# Nanobody substitutions against a ketosteroid isomerase-like protein

The target is a ketosteroid isomerase-like protein from Pseudomonadota: MSINRDTVASFYAALAAGDAGAALGTMAEDINWVGMDGWPYRATGRGPEAVAEGILAPMMADWEHLTVTPASILDAGDVVVATGRYGGVHRSTGKTLDVAFAHLWEVNDGKLAGFRQFTDTLLVDRAMR

The starting nanobody, numbered sequentially along its chain: EVQLQESGGGLVQAGGSLRLSCAASGSNFSKKWMGWYRQAPGKQREVVAVITSSGYASYVDSVKGRFTISRDNAKNTVYLQMNSLKPEDTAVYYCNVMLLFSGREGEWGKGTLVTVSS

This is the structural model for those sequences.
Amino acid sequence: MSINRDTVASFYAALAAGDAGAALGTMAEDINWVGMDGWPYRATGRGPEAVAEGILAPMMADWEHLTVTPASILDAGDVVVATGRYGGVHRSTGKTLDVAFAHLWEVNDGKLAGFRQFTDTLLVDRAMR
Amino acid sequence: EVQLQESGGGLVQAGGSLRLSCAASGSNFSKKWMGWYRQAPGKQREVVAVITSSGYASYVDSVKGRFTISRDNAKNTVYLQMNSLKPEDTAVYYCNVMLLFSGREGEWGKGTLVTVSS
Repeated sequence: MSINRDTVASFYAALAAGDAGAALGTMAEDINWVGMDGWPYRATGRGPEAVAEGILAPMMADWEHLTVTPASILDAGDVVVATGRYGGVHRSTGKTLDVAFAHLWEVNDGKLAGFRQFTDTLLVDRAMR
Repeated sequence: EVQLQESGGGLVQAGGSLRLSCAASGSNFSKKWMGWYRQAPGKQREVVAVITSSGYASYVDSVKGRFTISRDNAKNTVYLQMNSLKPEDTAVYYCNVMLLFSGREGEWGKGTLVTVSS
């Protein structure tokens, strides 16, 4: 049983339930959220409000039926690694997003303290154009 | 499950303003992210604005600077202030709960019609 793995799993579960408050509530007040180079959305600073403003809200505005579906969540000691797929439909183009991701999470004191994303930004860009 | 009632639509001349209201019933409104959407005849329904539970707003490019989404958690109500209206803003406007990354949508109400004459 890994408390850190369970903390990360609870974030994804909150997203799947559509519960934004629960999802943001898993984050440390100073969470450092680093998206993939070339990802179109960027946090406005550190913390859950910066993630909500710069990442989550703009994504909800641009994409419909958006999903983040972990296939595996592994406690790797210093980090928790989640792999899975993004899905959705871009509202302006009507094109489908279906791409793999890897997320690296730092977990401190039962809260998500760091996030680093790896994904295929070419496929994301193609869906947006 | 959240039940929603849109109001405030009407006929307005281009350049005019309207304020839409969305009254919500059901539990935990203050914890929900909410969106305003619109559907013009023959078009797909599109989001125009999103507001987080903490009050942060995000807008699609076509309405930035003209529309303002806001919420009053004590009244379980979301608003859309629409200024500098254009004929292309003509649509039925809906509010709905945003079920983040769930792939699901909340149930749609009847919406409120906004007609912008040139």

All structures and outcomes here are computed predictions, untested by experiment.

## L99→R

What does arginine do in place of this CDR3 leucine?

Result: It is predicted to diminish binding. Leucine only grazes target G18, and with arginine the binder has no reliable placement. A charge may suit this spot poorly.

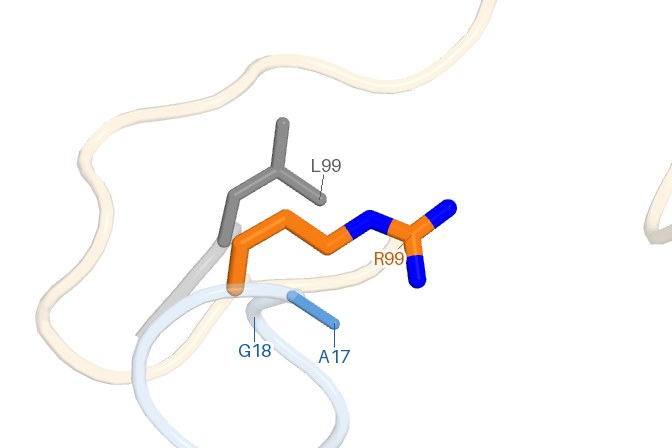
L99→R near target A17 and G18, with the old side chain gray, the new orange and target residues blue. Here and below, any dashes link polar atoms that lie close in one sampled model; only those that persist from model to model count as bonds in the text.

## F101→Y

How does a hydroxyl on this CDR3 ring fare?

Result: The candidate scores level with the baseline, which stays. Like phenylalanine, tyrosine rests against the target's nonpolar L15, L56, L66 and V68, though it trades M59 and T67 for M60. Preserving the ring apparently preserves the essential packing.

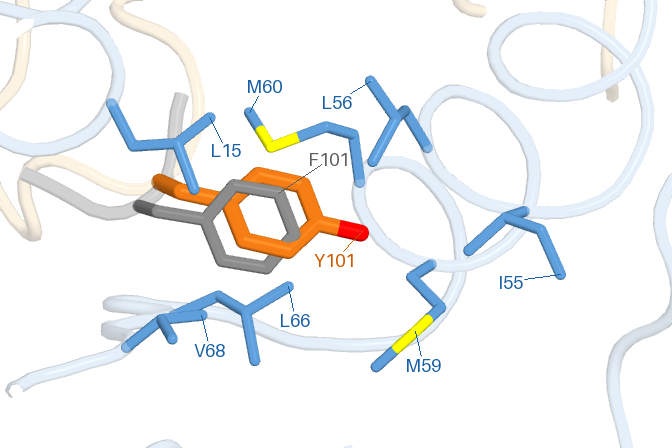
F101→Y among target L15, L56, M59, M60, L66 and V68.

## Y56→G + M98→I

What follows from removing a CDR2 ring and branching a CDR3 side chain?

Result: The pair is predicted to boost binding greatly and becomes the baseline. Binder Y56 lies against target E49 and E53, whereas glycine just brushes E53. Isoleucine retains methionine's nonpolar contact with target M60. Binder T52 now reaches target A52, and binder F101 adds M60. Shedding the ring may let the binder settle closer, but neither substitution is tested alone.

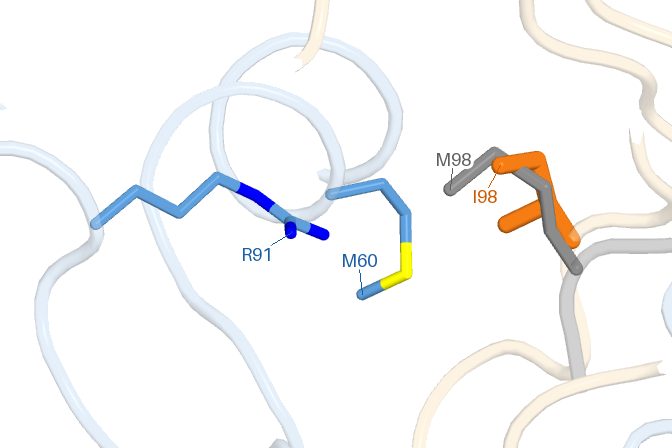
M98→I beside target M60 and R91.

## N28→T + I98→P

How do threonine in CDR1 and proline in CDR3 compare?

Result: They score far below the baseline, with no dependable pose. Binder N28 has no lasting target contact, while I98 leans on target M60. Proline may distort the base of CDR3, although threonine could contribute.

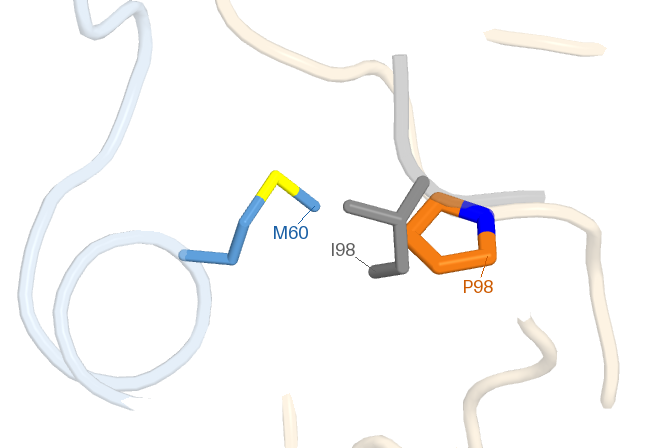
I98→P beside target M60.

## F101→W

What about a larger ring at this CDR3 position?

Result: Tryptophan is computed to be strongly unfavorable. Phenylalanine nestles among target L15, L56, M59, M60 and L66 to V68, but the new binder cannot be placed with confidence. The double ring is probably too bulky.

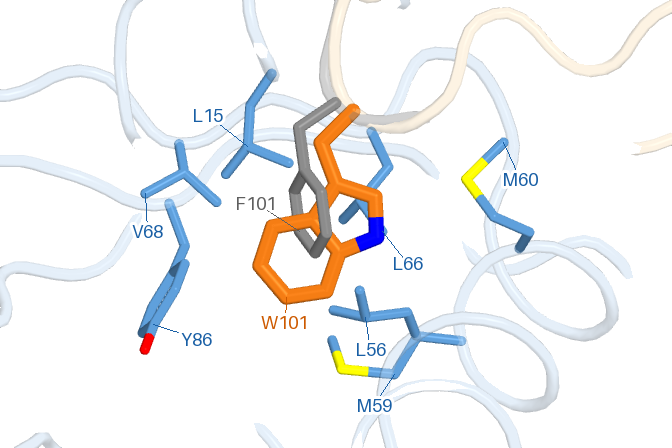
F101→W among target L15, L56, M60, L66, V68 and Y86.

## S102→G + E105→L

What happens when two polar CDR3 side chains are replaced?

Result: The candidate is inferior by the score. Position 102 loses its backbone hydrogen bond to target L15 and only skims A16 and L66. Leucine removes a like charge near target E64 but gives up contact with H65.

Elsewhere, binder S54 and L100 gain hydrogen bonds to target E53 and G18, and L99 meets G18. Binder W33, V47 and V50 lose their contacts with target M60, A61 and A57, respectively. The binder seems to shift, with the losses outweighing the gains.

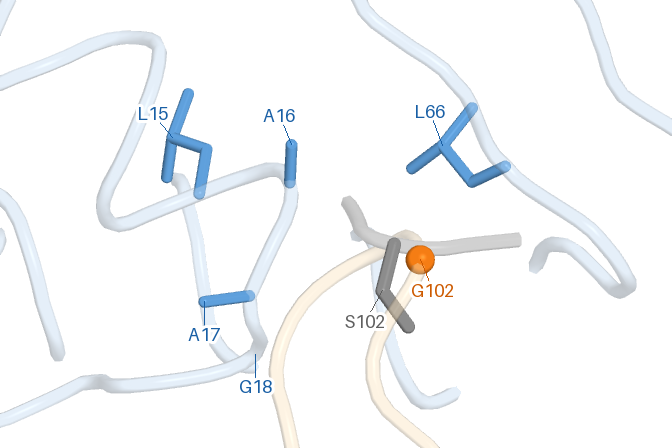
S102→G near target L15, A16 and L66.

## F101→Y + S102→F

How do two adjacent rings fare in CDR3?

Result: Predicted binding diminishes sharply, and no clear pose emerges. Tyrosine alone is neutral on the starting design, so suspicion falls on position 102. A ring may crowd the spot where serine's backbone bonds to target L15.

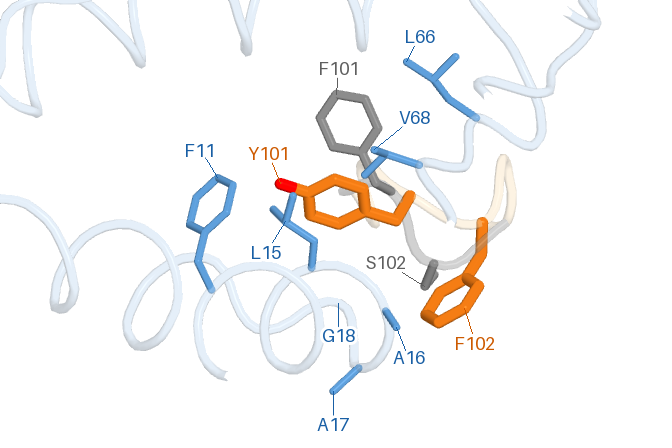
F101→Y + S102→F laid onto the baseline's pose, near target L15, A16, L66 and V68.

## I98→P + G103→M

What do proline and methionine do together in CDR3?

Result: The pair is far inferior by the score, and its placement is uncertain. In the baseline, I98 contacts target M60, and G103 hydrogen-bonds through its backbone to target H65 and L66. Either substitution could disturb the loop shape that these contacts need.

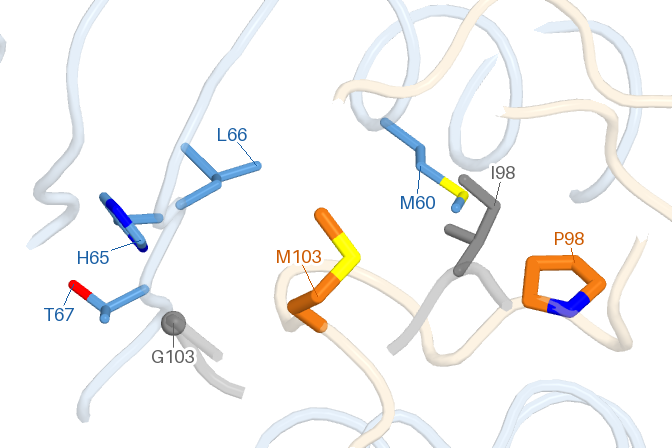
I98→P + G103→M near target M60, H65, L66 and T67.

## S54→R + S102→L

How do longer side chains at these CDR2 and CDR3 serines compare?

Result: The candidate scores far below the baseline and lacks a credible pose. Binder S54 sits at the edge of target E49 and E53, so arginine might offer a salt bridge. Leucine could obstruct the backbone bond to target L15, but the two effects cannot be separated.

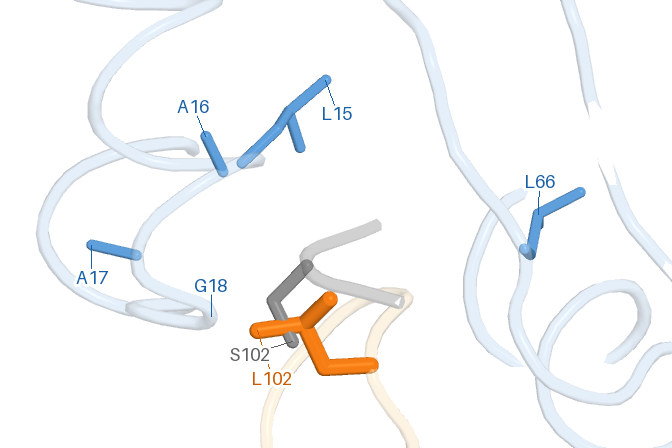
S102→L near target L15, A16 and L66.

## L99→T

What does a small polar residue do at this CDR3 position?

Result: Threonine is predicted to diminish binding greatly, leaving the pose unresolved. Leucine's faint contact with target G18 hardly explains this. A larger, uncharged side chain may help support the loop.

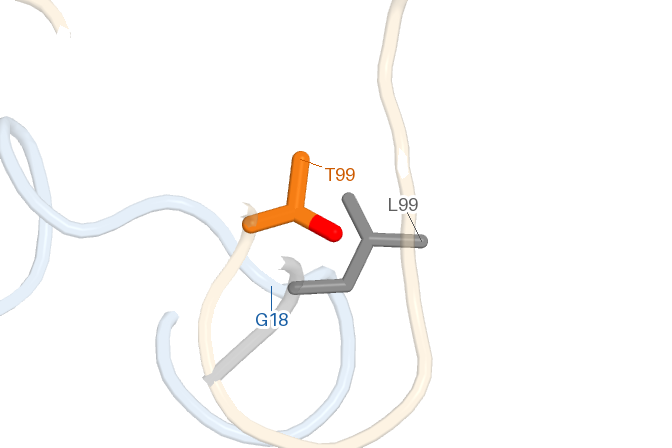
L99→T beside target G18.

## G56→P + F101→Q

What comes of proline in CDR2 and glutamine in CDR3?

Result: The combination is computed to be highly unfavorable, with no trustworthy placement. Glutamine puts a polar amide where phenylalanine meets the target's greasy L15, M60 and V68. Proline may also strain CDR2, where glycine lightly touches target E53.

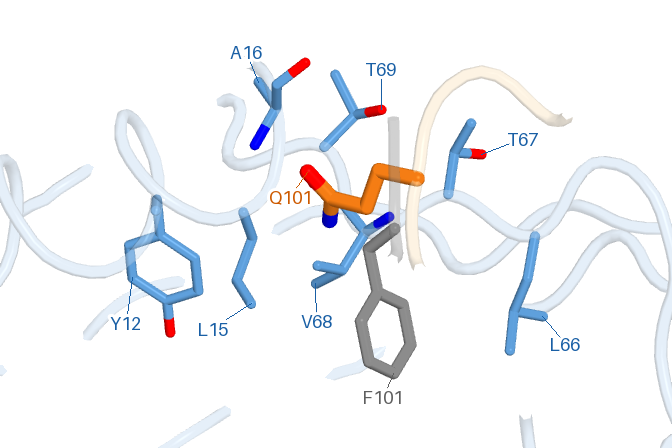
F101→Q laid onto the baseline's pose, near target L15, L66, T67 and V68.

## S58→M + G103→H

How does added bulk fare at these CDR2 and CDR3 positions?

Result: It scores far below the baseline and yields no firm pose. Binder S58 rests on target A57, and G103's backbone bonds to target H65 and L66. Either close approach may lack room for a bigger residue.

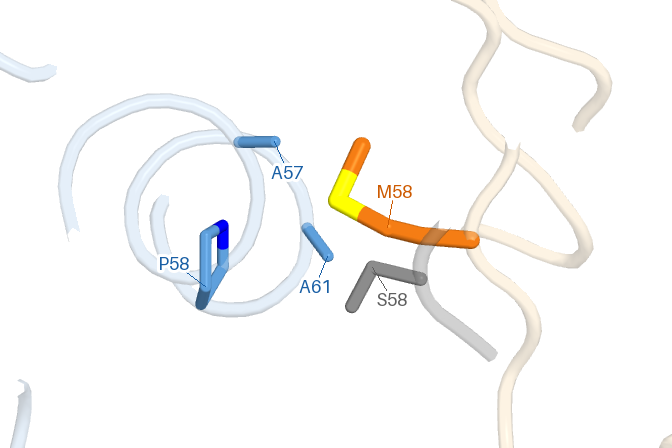
S58→M near target A57, P58 and A61.

## F101→Y + E105→D

What if tyrosine accompanies a shorter acid in CDR3?

Result: Predicted binding is essentially unchanged, so the baseline stands. Tyrosine keeps the ring's contacts except target T67. Aspartate sits clear of the like-charged target E64 but has little contact with H65, and binder W33 loses target M60. These small changes may cancel.

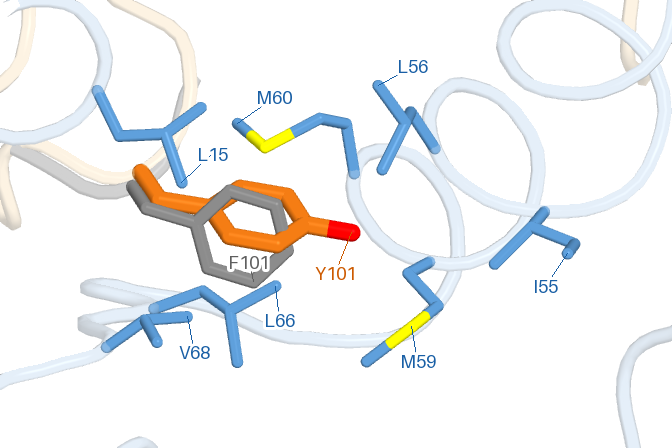
F101→Y among target L15, L56, M59, M60, L66 and V68.

## L100→E

What does an acid do in place of this CDR3 leucine?

Result: Glutamate is far inferior by the score, and the pose becomes unreliable. Leucine covers target L15, A20 and M60, a nonpolar surface where burying a charge is probably costly.

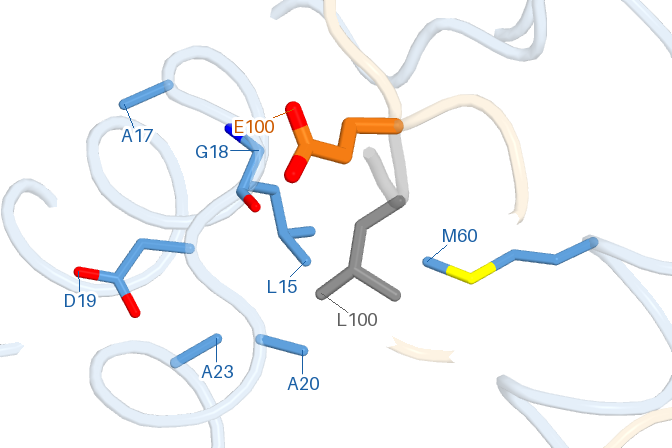
L100→E near target L15, D19, A20 and M60.

## F101→S

How does serine compare with the CDR3 ring?

Result: It is predicted to diminish binding severely, with no convincing pose. Small, polar serine presumably leaves the hollow between target L15, M60 and V68 unfilled.

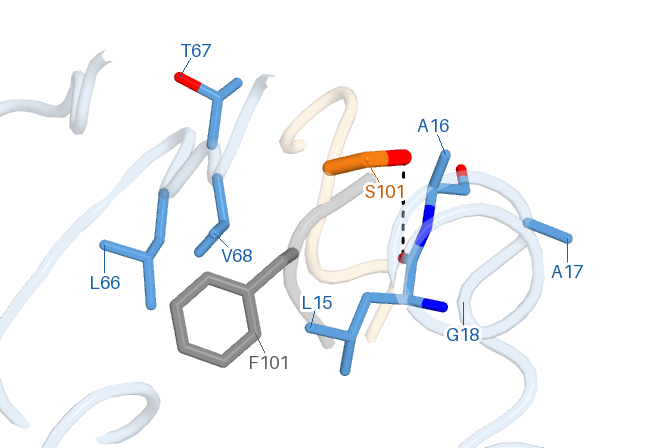
F101→S near target L15, L66, T67 and V68.

## W33→G

What follows from removing this CDR1 side chain?

Result: The substitution is computed to be very unfavorable, leaving the binder's position in doubt. Tryptophan spans target A20, A52, L56, A57 and M60. Glycine cannot cover that nonpolar surface, which suggests that the ring is an anchor.

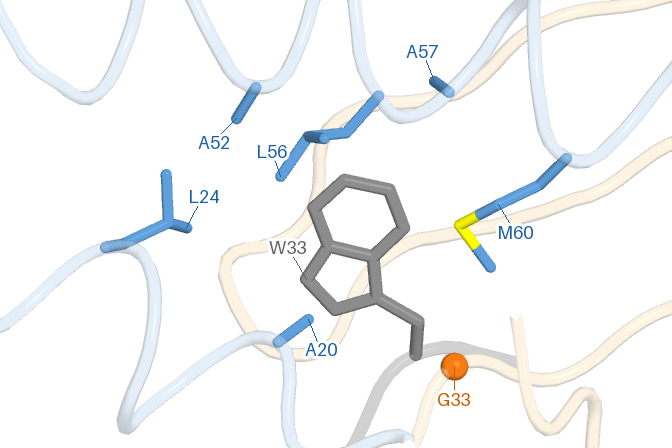
W33→G facing target A20, A52, L56, A57 and M60.

## L99→Y + F101→L

What happens when CDR3 gains a ring at one position and loses one at another?

Result: The candidate scores above the baseline and replaces it. Tyrosine lies against target G18, which leucine only grazes; glycine's exposed backbone can suit a flat ring. Binder L101 keeps target L15, M60, L66 and V68 while releasing L56, M59 and T67, and binder L100 picks up L56. Binder W33 loses M60, and S102 loses its bond to target L15. The repacking seems beneficial overall, though neither substitution can take sole credit.

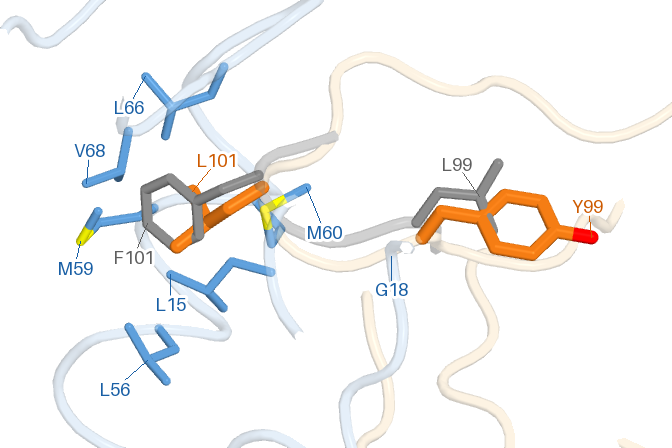
L99→Y + F101→L near target L15, G18, M60, L66 and V68.

## R104→K

Does the choice of basic residue matter here in CDR3?

Result: Lysine is predicted to boost binding and is carried forward. Arginine brushes target A17, and lysine brushes both A16 and A17. Such light contacts do not explain the gain.

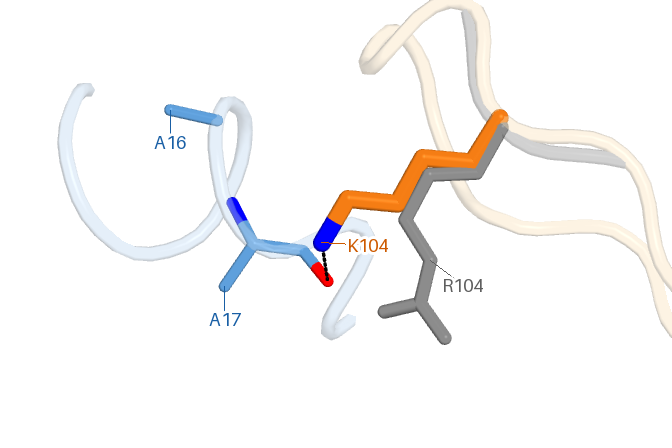
R104→K beside target A16 and A17.

## What the predictions favor

The best design carries Y56→G + M98→I + L99→Y + F101→L + R104→K. It scores far above the start, with a confidently modelled interface.

Its sequence is: EVQLQESGGGLVQAGGSLRLSCAASGSNFSKKWMGWYRQAPGKQREVVAVITSSGGASYVDSVKGRFTISRDNAKNTVYLQMNSLKPEDTAVYYCNVIYLLSGKEGEWGKGTLVTVSS

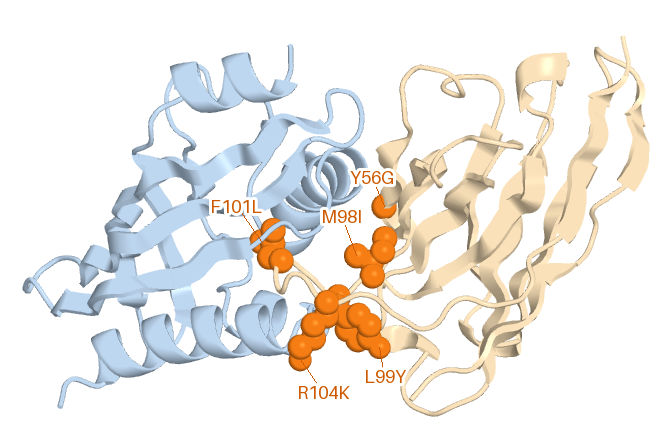
The final complex, with the target pale blue, the binder pale orange and side chains that differ from the start as orange spheres.

The predictions favor nonpolar coverage of the target's L15, A20, L56, M60, L66 and V68. The binder supplies it through a broad ring at W33, aliphatic side chains at I98 and L100, and a medium-sized residue at 101: leucine in the best design, with phenylalanine and tyrosine also tolerated. Binder V47, V50, T52 and S58 extend the contact along the target helix from A52 to A61.

Around this core, the favored binder has glycine at 56, tyrosine at 99 against target G18, and lysine at 104. It keeps S102 and G103 small, with the backbones of L100 and G103 bonded to target G18 and L66.

The predictions argue against removing the W33 ring, placing arginine or threonine at 99, burying a charge at 100, and using tryptophan or serine at 101. Proline at 56 or 98, glutamine at 101 and bulk at 54, 58, 102 or 103 also look risky, although these appear only in paired substitutions.